Q: This bacterial flavodoxin-like domain-containing protein presents aromatic rings beside polar side chains and exposed backbone, so a nanobody must cover greasy surface without stranding hydrogen-bonding groups. Both chains are numbered sequentially, without antibody numbering.

Target: MAKELVLYFSVYGTSKIVAEEIAKQTGADIREIEPVIPYDSNRDHYNALTRLAKKEHDEDQRPAIKNRIDITAYDRIYLGYSMWWYTFPMIIYTLFEQYDFSGKTIIPFNTHMCSKDGGTYKTIRELAPGQGCSKVCPSQCETRRTIPRRQ

Starting nanobody: QVQLVESGGGSVQAGGSLRLSCVASGDIPSLYAMGWFRQAPGKEREGVAALFPIDGMPYYADSVKGRFTVSLDNAKNTVYLQMNSLKPEDTALYYCAARTSDDDDRLTPSTYDYWGQGTQVTVSA

What holds them together?

A: Mainly the nanobody's CDR1 and CDR2 loops, against target Y46, T50 and the stretch from S82 to Y86. All structures and outcomes here are computed, and no measured affinity backs them.

Q: How would the nanobody replacements S30Y and D55P change the interaction?

A: They are predicted to weaken it, leaving no reliable pose. S30 hydrogen-bonds to target K54, and D55 to target T14, S82 and the M83 backbone. Proline lacks both a carboxylate and a backbone NH, which may explain the loss.

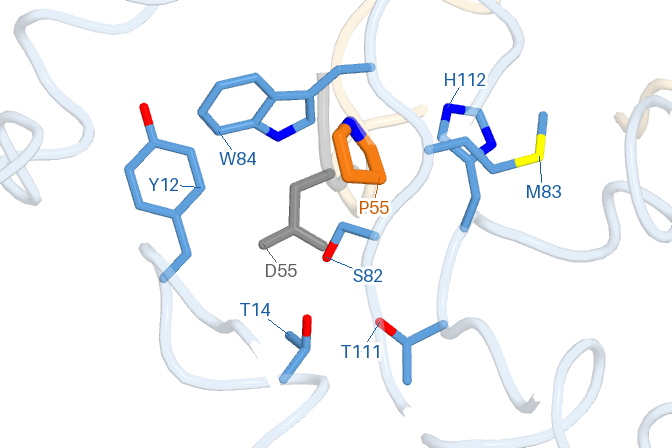
D55P near target T14, S82 and M83, with the old side chain gray, the new orange and target residues blue. In every panel, a dashed line is a polar contact in that particular model; the discussion ignores those that don't recur across predictions.

Q: Is the effect of G56E with M57A positive, negative or null?

A: About null, as predicted. In CDR2, E56 gains contacts with target Y12, T14 and S82, but D55 loses target Y12, suggesting a trade. Neither M57 nor A57 makes steady contact.

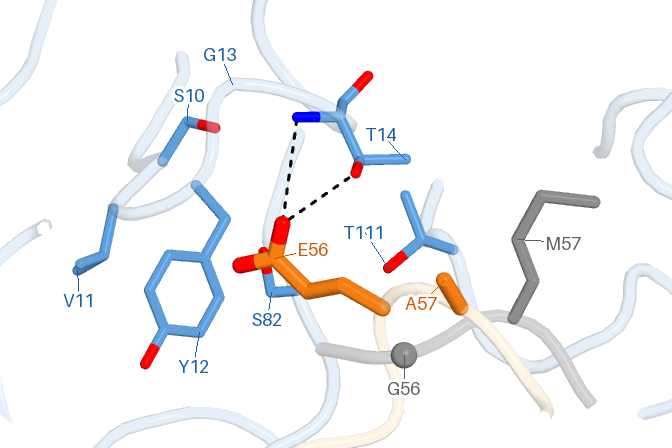
G56E and M57A near target Y12, T14 and S82.

Q: Do I54L and M57Y hurt or help?

A: Neither, in the model. L54 keeps isoleucine's contacts with target Y46, L49, T50 and W84, and Y57 reaches target Y46. The pose shifts, however, costing some CDR1 packing.

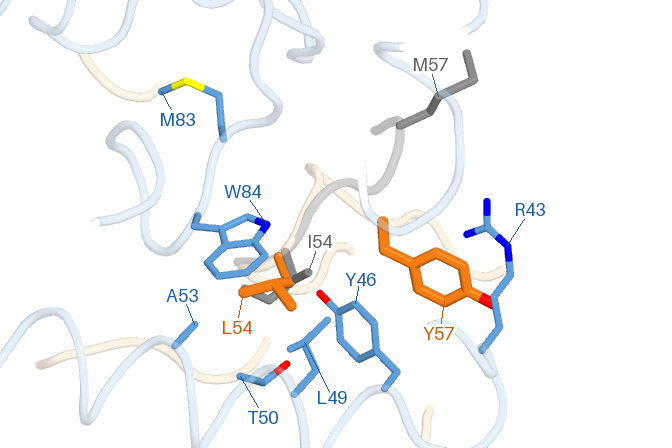
I54L and M57Y near target Y46, L49 and W84.

Q: How would L31F and L51V change binding?

A: They would greatly weaken predicted binding, and the pose becomes uncertain. In the parent sequence, L31 bonds to target Y86 through its backbone and L51 only grazes the target. Those contacts don't explain so large a loss.

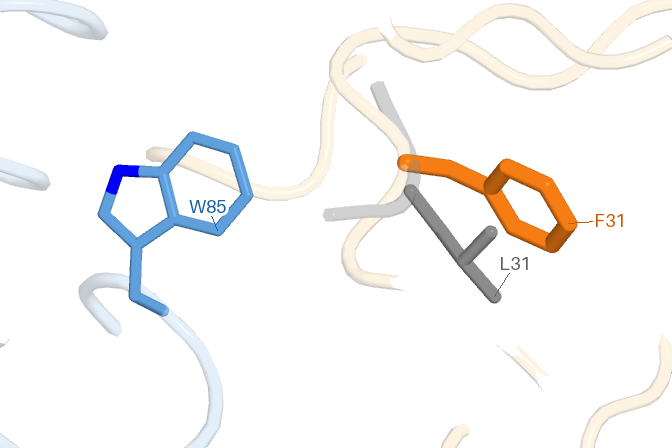
L31F beside target W85.

Q: What sign does the effect of L51A with D102Y take?

A: Strongly negative in the prediction, with no dependable pose. Tyrosine cannot keep the salt bridge from CDR3's D102 to target R51. This is also another loss involving a smaller residue 51, so that leucine may support the loop.

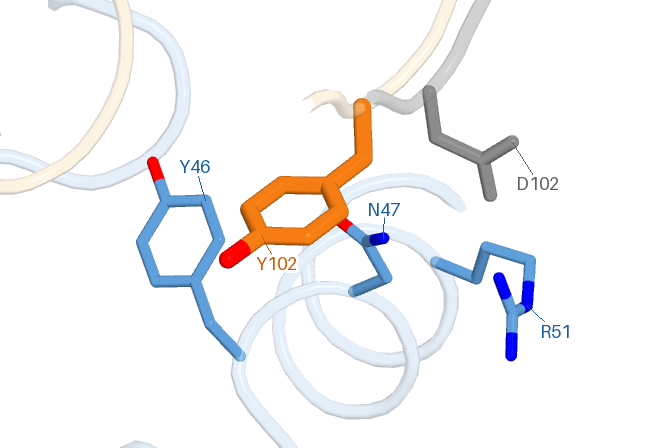
D102Y, overlaid on the parent sequence's pose, near target N47 and R51.

Q: Do Y32K and P53H help or hurt?

A: They are predicted to hurt badly, and no clear pose emerges. Y32 and P53 both rest against target T50 and W85. Lysine brings charge and histidine polar bulk, probably poor matches for that patch.

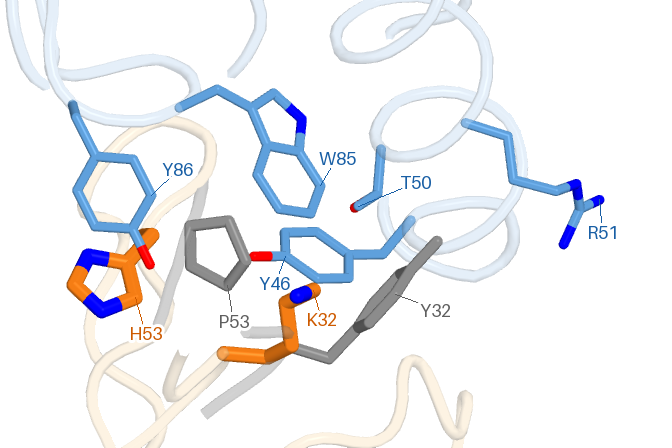
Y32K and P53H near target T50, W85 and Y86.

Q: How would Y32D and P53A alter the interaction?

A: They are expected to weaken it, again without a settled pose. A charge once more replaces the ring against target W85, though alanine's share cannot be separated here.

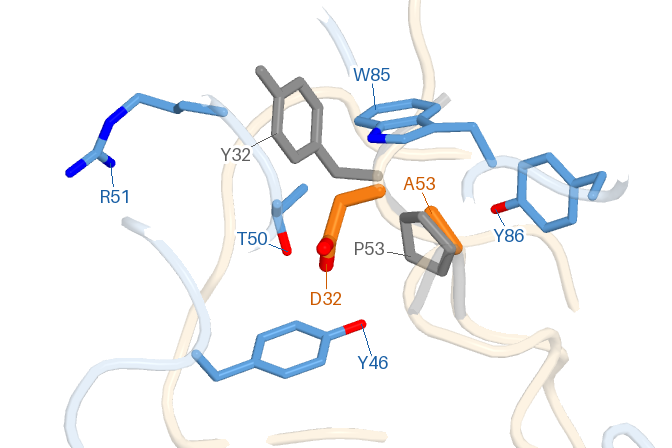
Y32D and P53A, overlaid on the parent sequence's pose, near target T50 and W85.

Q: Is the effect of M34R with I54L positive, negative or null?

A: Strongly positive by prediction, and this variant becomes the parent sequence. L54 keeps the same partners, while R34 in CDR1 largely gives up methionine's packing on target Y86. The pose shifts: F52 and M57 reach target Y46, D103 bonds to target N47, and S30 loses its hold. I54L gave no gain alongside M57Y, so M34R may matter, but it is never tested alone.

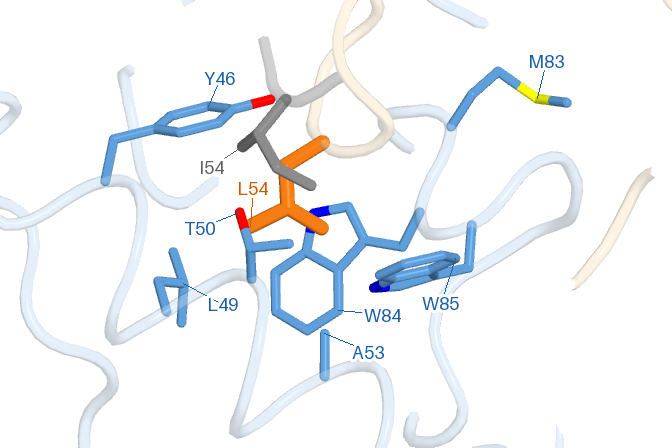
I54L among target Y46, L49, T50 and W84.

Q: Do S30V and R106Q hurt or help?

A: They hurt considerably in the model. V30 packs against target K54 and W85, but Q106 in CDR3 loses arginine's hydrogen bond to target N47. The pose moves, and L31 and N74 lose their bonds to target Y86.

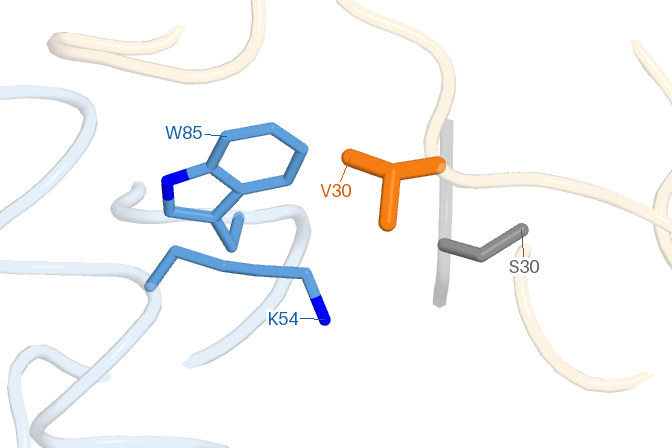
S30V beside target K54 and W85.

Q: How would M57L and R106L change things?

A: Predicted binding would be much weaker, with no trustworthy pose. M57 lies against target Y46, which branched leucine may fit less well, and L106 cannot offer arginine's hydrogen bond to target N47.

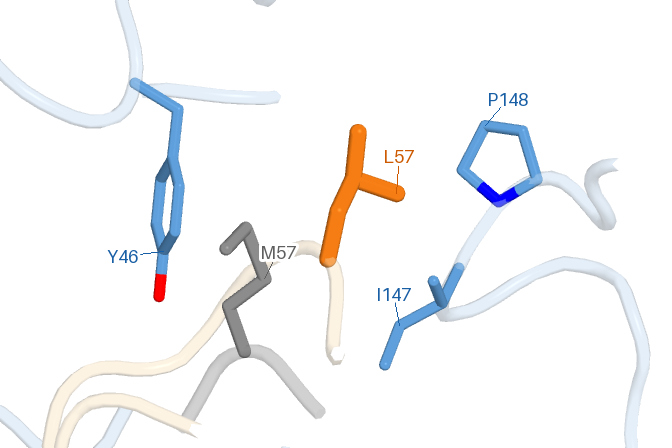
M57L near target Y46.

Q: Which way does P29G with Y32F move affinity?

A: The computed effect is about null. Residue 29 only brushes the target either way. F32 loses target K54 but keeps T50 and W85, suggesting that the ring matters more than the hydroxyl.

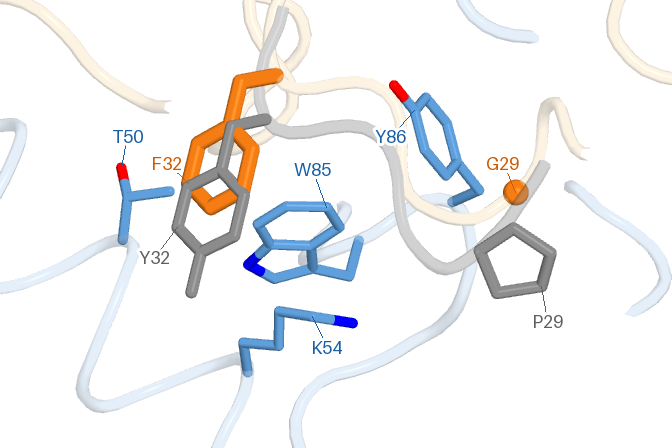
P29G and Y32F near target T50, K54 and W85.

Q: Do P29A and P53D help or hurt?

A: They are expected to hurt severely, leaving the pose unresolved. P29 makes little contact, whereas P53 nestles against target W85 and Y86, where burying a carboxylate is probably costly.

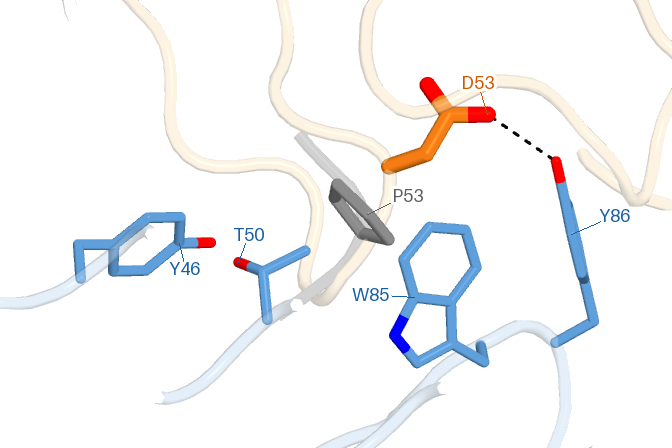
P53D near target T50, W85 and Y86.

Q: How would P29Y and D55E change the interaction?

A: They are predicted to strengthen it, and both carry forward. Y29 packs against target Y86. E55, one carbon longer than aspartate, keeps the bonds to target T14, S82 and M83, adds bonds to target W84 and M113, and touches target Y12. Either replacement could drive the gain.

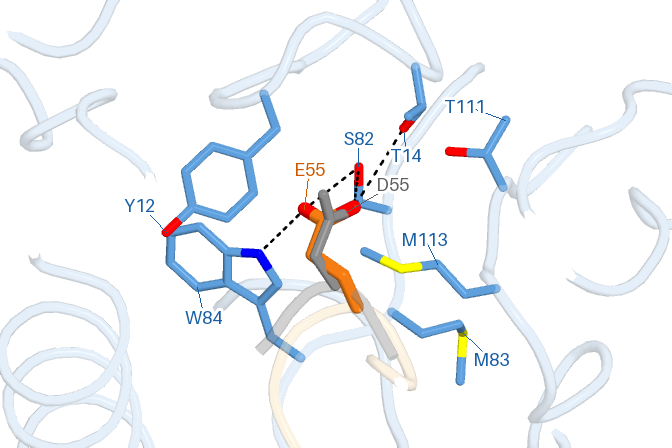
D55E among target T14, S82, M83, W84 and M113.

Q: Is the effect of P53A with P58K positive, negative or null?

A: Positive in the model, giving the next parent sequence. A53 preserves proline's backbone bond to target W85 and its packing on target W85 and Y86. K58 loses proline's contact with target M113, while E55, M57 and R106 gain packing on target W84, Y12 and Y46, respectively. Removing the prolines may let CDR2 settle differently. Alanine's fit here also points toward Y32D in the earlier loss, though the surrounding sequence differs.

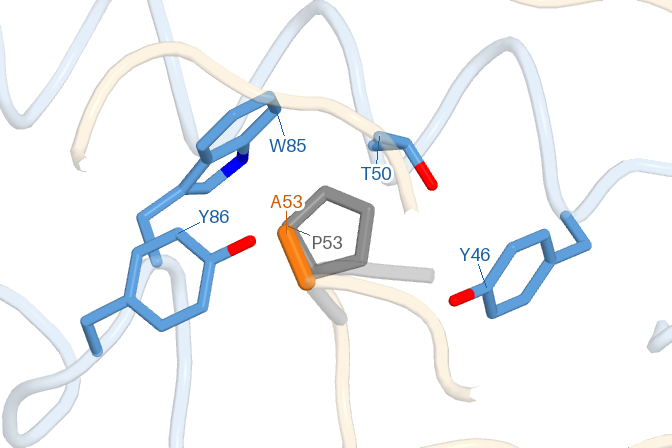
P53A beside target W85 and Y86.

Q: Do E55G and G56A hurt or help?

A: They hurt greatly by prediction, and no firm pose remains. Glycine removes the side chain that bonds to target S82, W84 and H112, a likely cause. Alanine may also constrain the loop at 56, where glycine makes little contact.

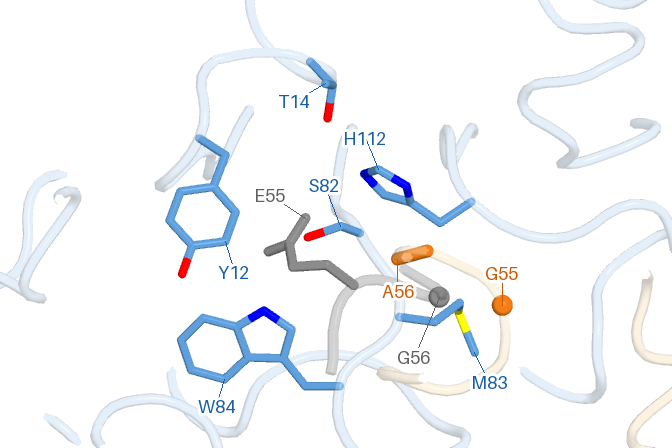
E55G and G56A, overlaid on the parent sequence's pose, near target S82, W84 and H112.

Q: How would S30G and R106Y affect binding?

A: They would weaken predicted binding sharply. Residue 30 stays peripheral, and Y106 still bonds to target N47, though it loses arginine's packing on target Y46. That hardly explains the drop. Arginine's charge may matter, perhaps by balancing the aspartates of CDR3.

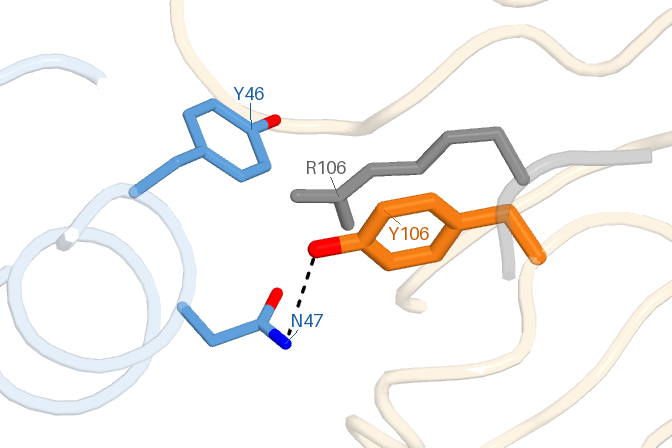
R106Y beside target Y46 and N47.

Q: What is the sign for Y29F with D103E?

A: Roughly null, as computed. F29 still packs on target Y86, and residue 103 bonds to target N47 through its backbone, which glutamate does equally well.

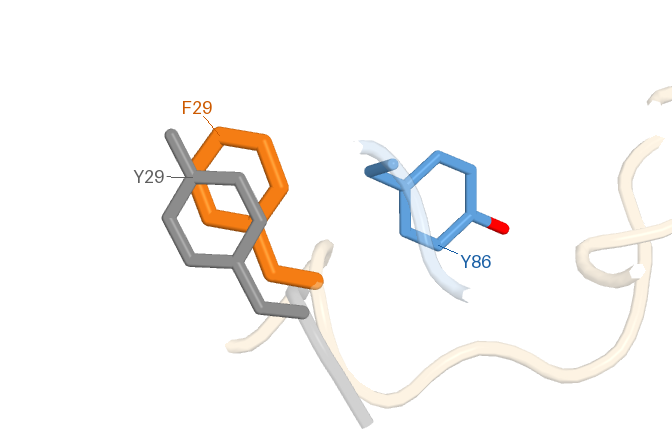
Y29F beside target Y86.

Q: Which design comes out best?

A: The one carrying P29Y, M34R, P53A, I54L, D55E and P58K. It is predicted to bind far better than the start, with a confidently modelled interface.

Final nanobody: QVQLVESGGGSVQAGGSLRLSCVASGDIYSLYARGWFRQAPGKEREGVAALFALEGMKYYADSVKGRFTVSLDNAKNTVYLQMNSLKPEDTALYYCAARTSDDDDRLTPSTYDYWGQGTQVTVSA

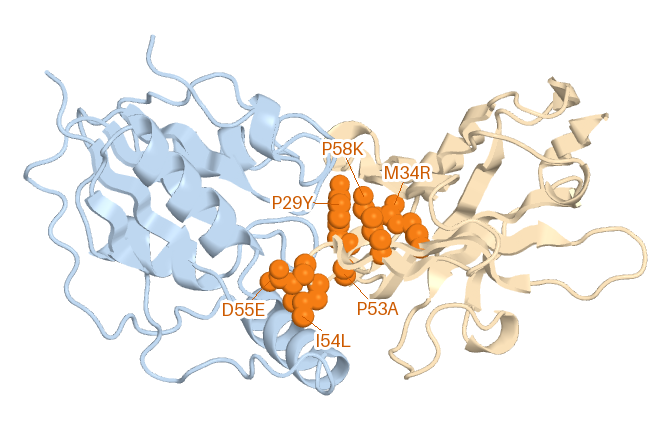
The final complex, with the target pale blue, the nanobody pale orange and side chains that differ from the start as orange spheres.

Q: What does this target want from a binder?

A: The predictions favor a CDR2 with a small nonpolar residue at 53 against target W85 and Y86, a branched hydrophobe at 54 among target Y46, L49, T50 and W84, and glutamate at 55 reaching target S82, W84 and H112. In CDR1 they favor aromatic rings at 29 and 32, with hydroxyls optional, and R34, despite its scant contact. In CDR3 they favor D102 opposite target R51, and R106 beside target Y46 and N47.

They argue against charge at 32, bulky or charged residues at 53, glycine or proline at 55, shrinking L51 and replacing R106. Since replacements always come in pairs, each of these preferences remains an inference.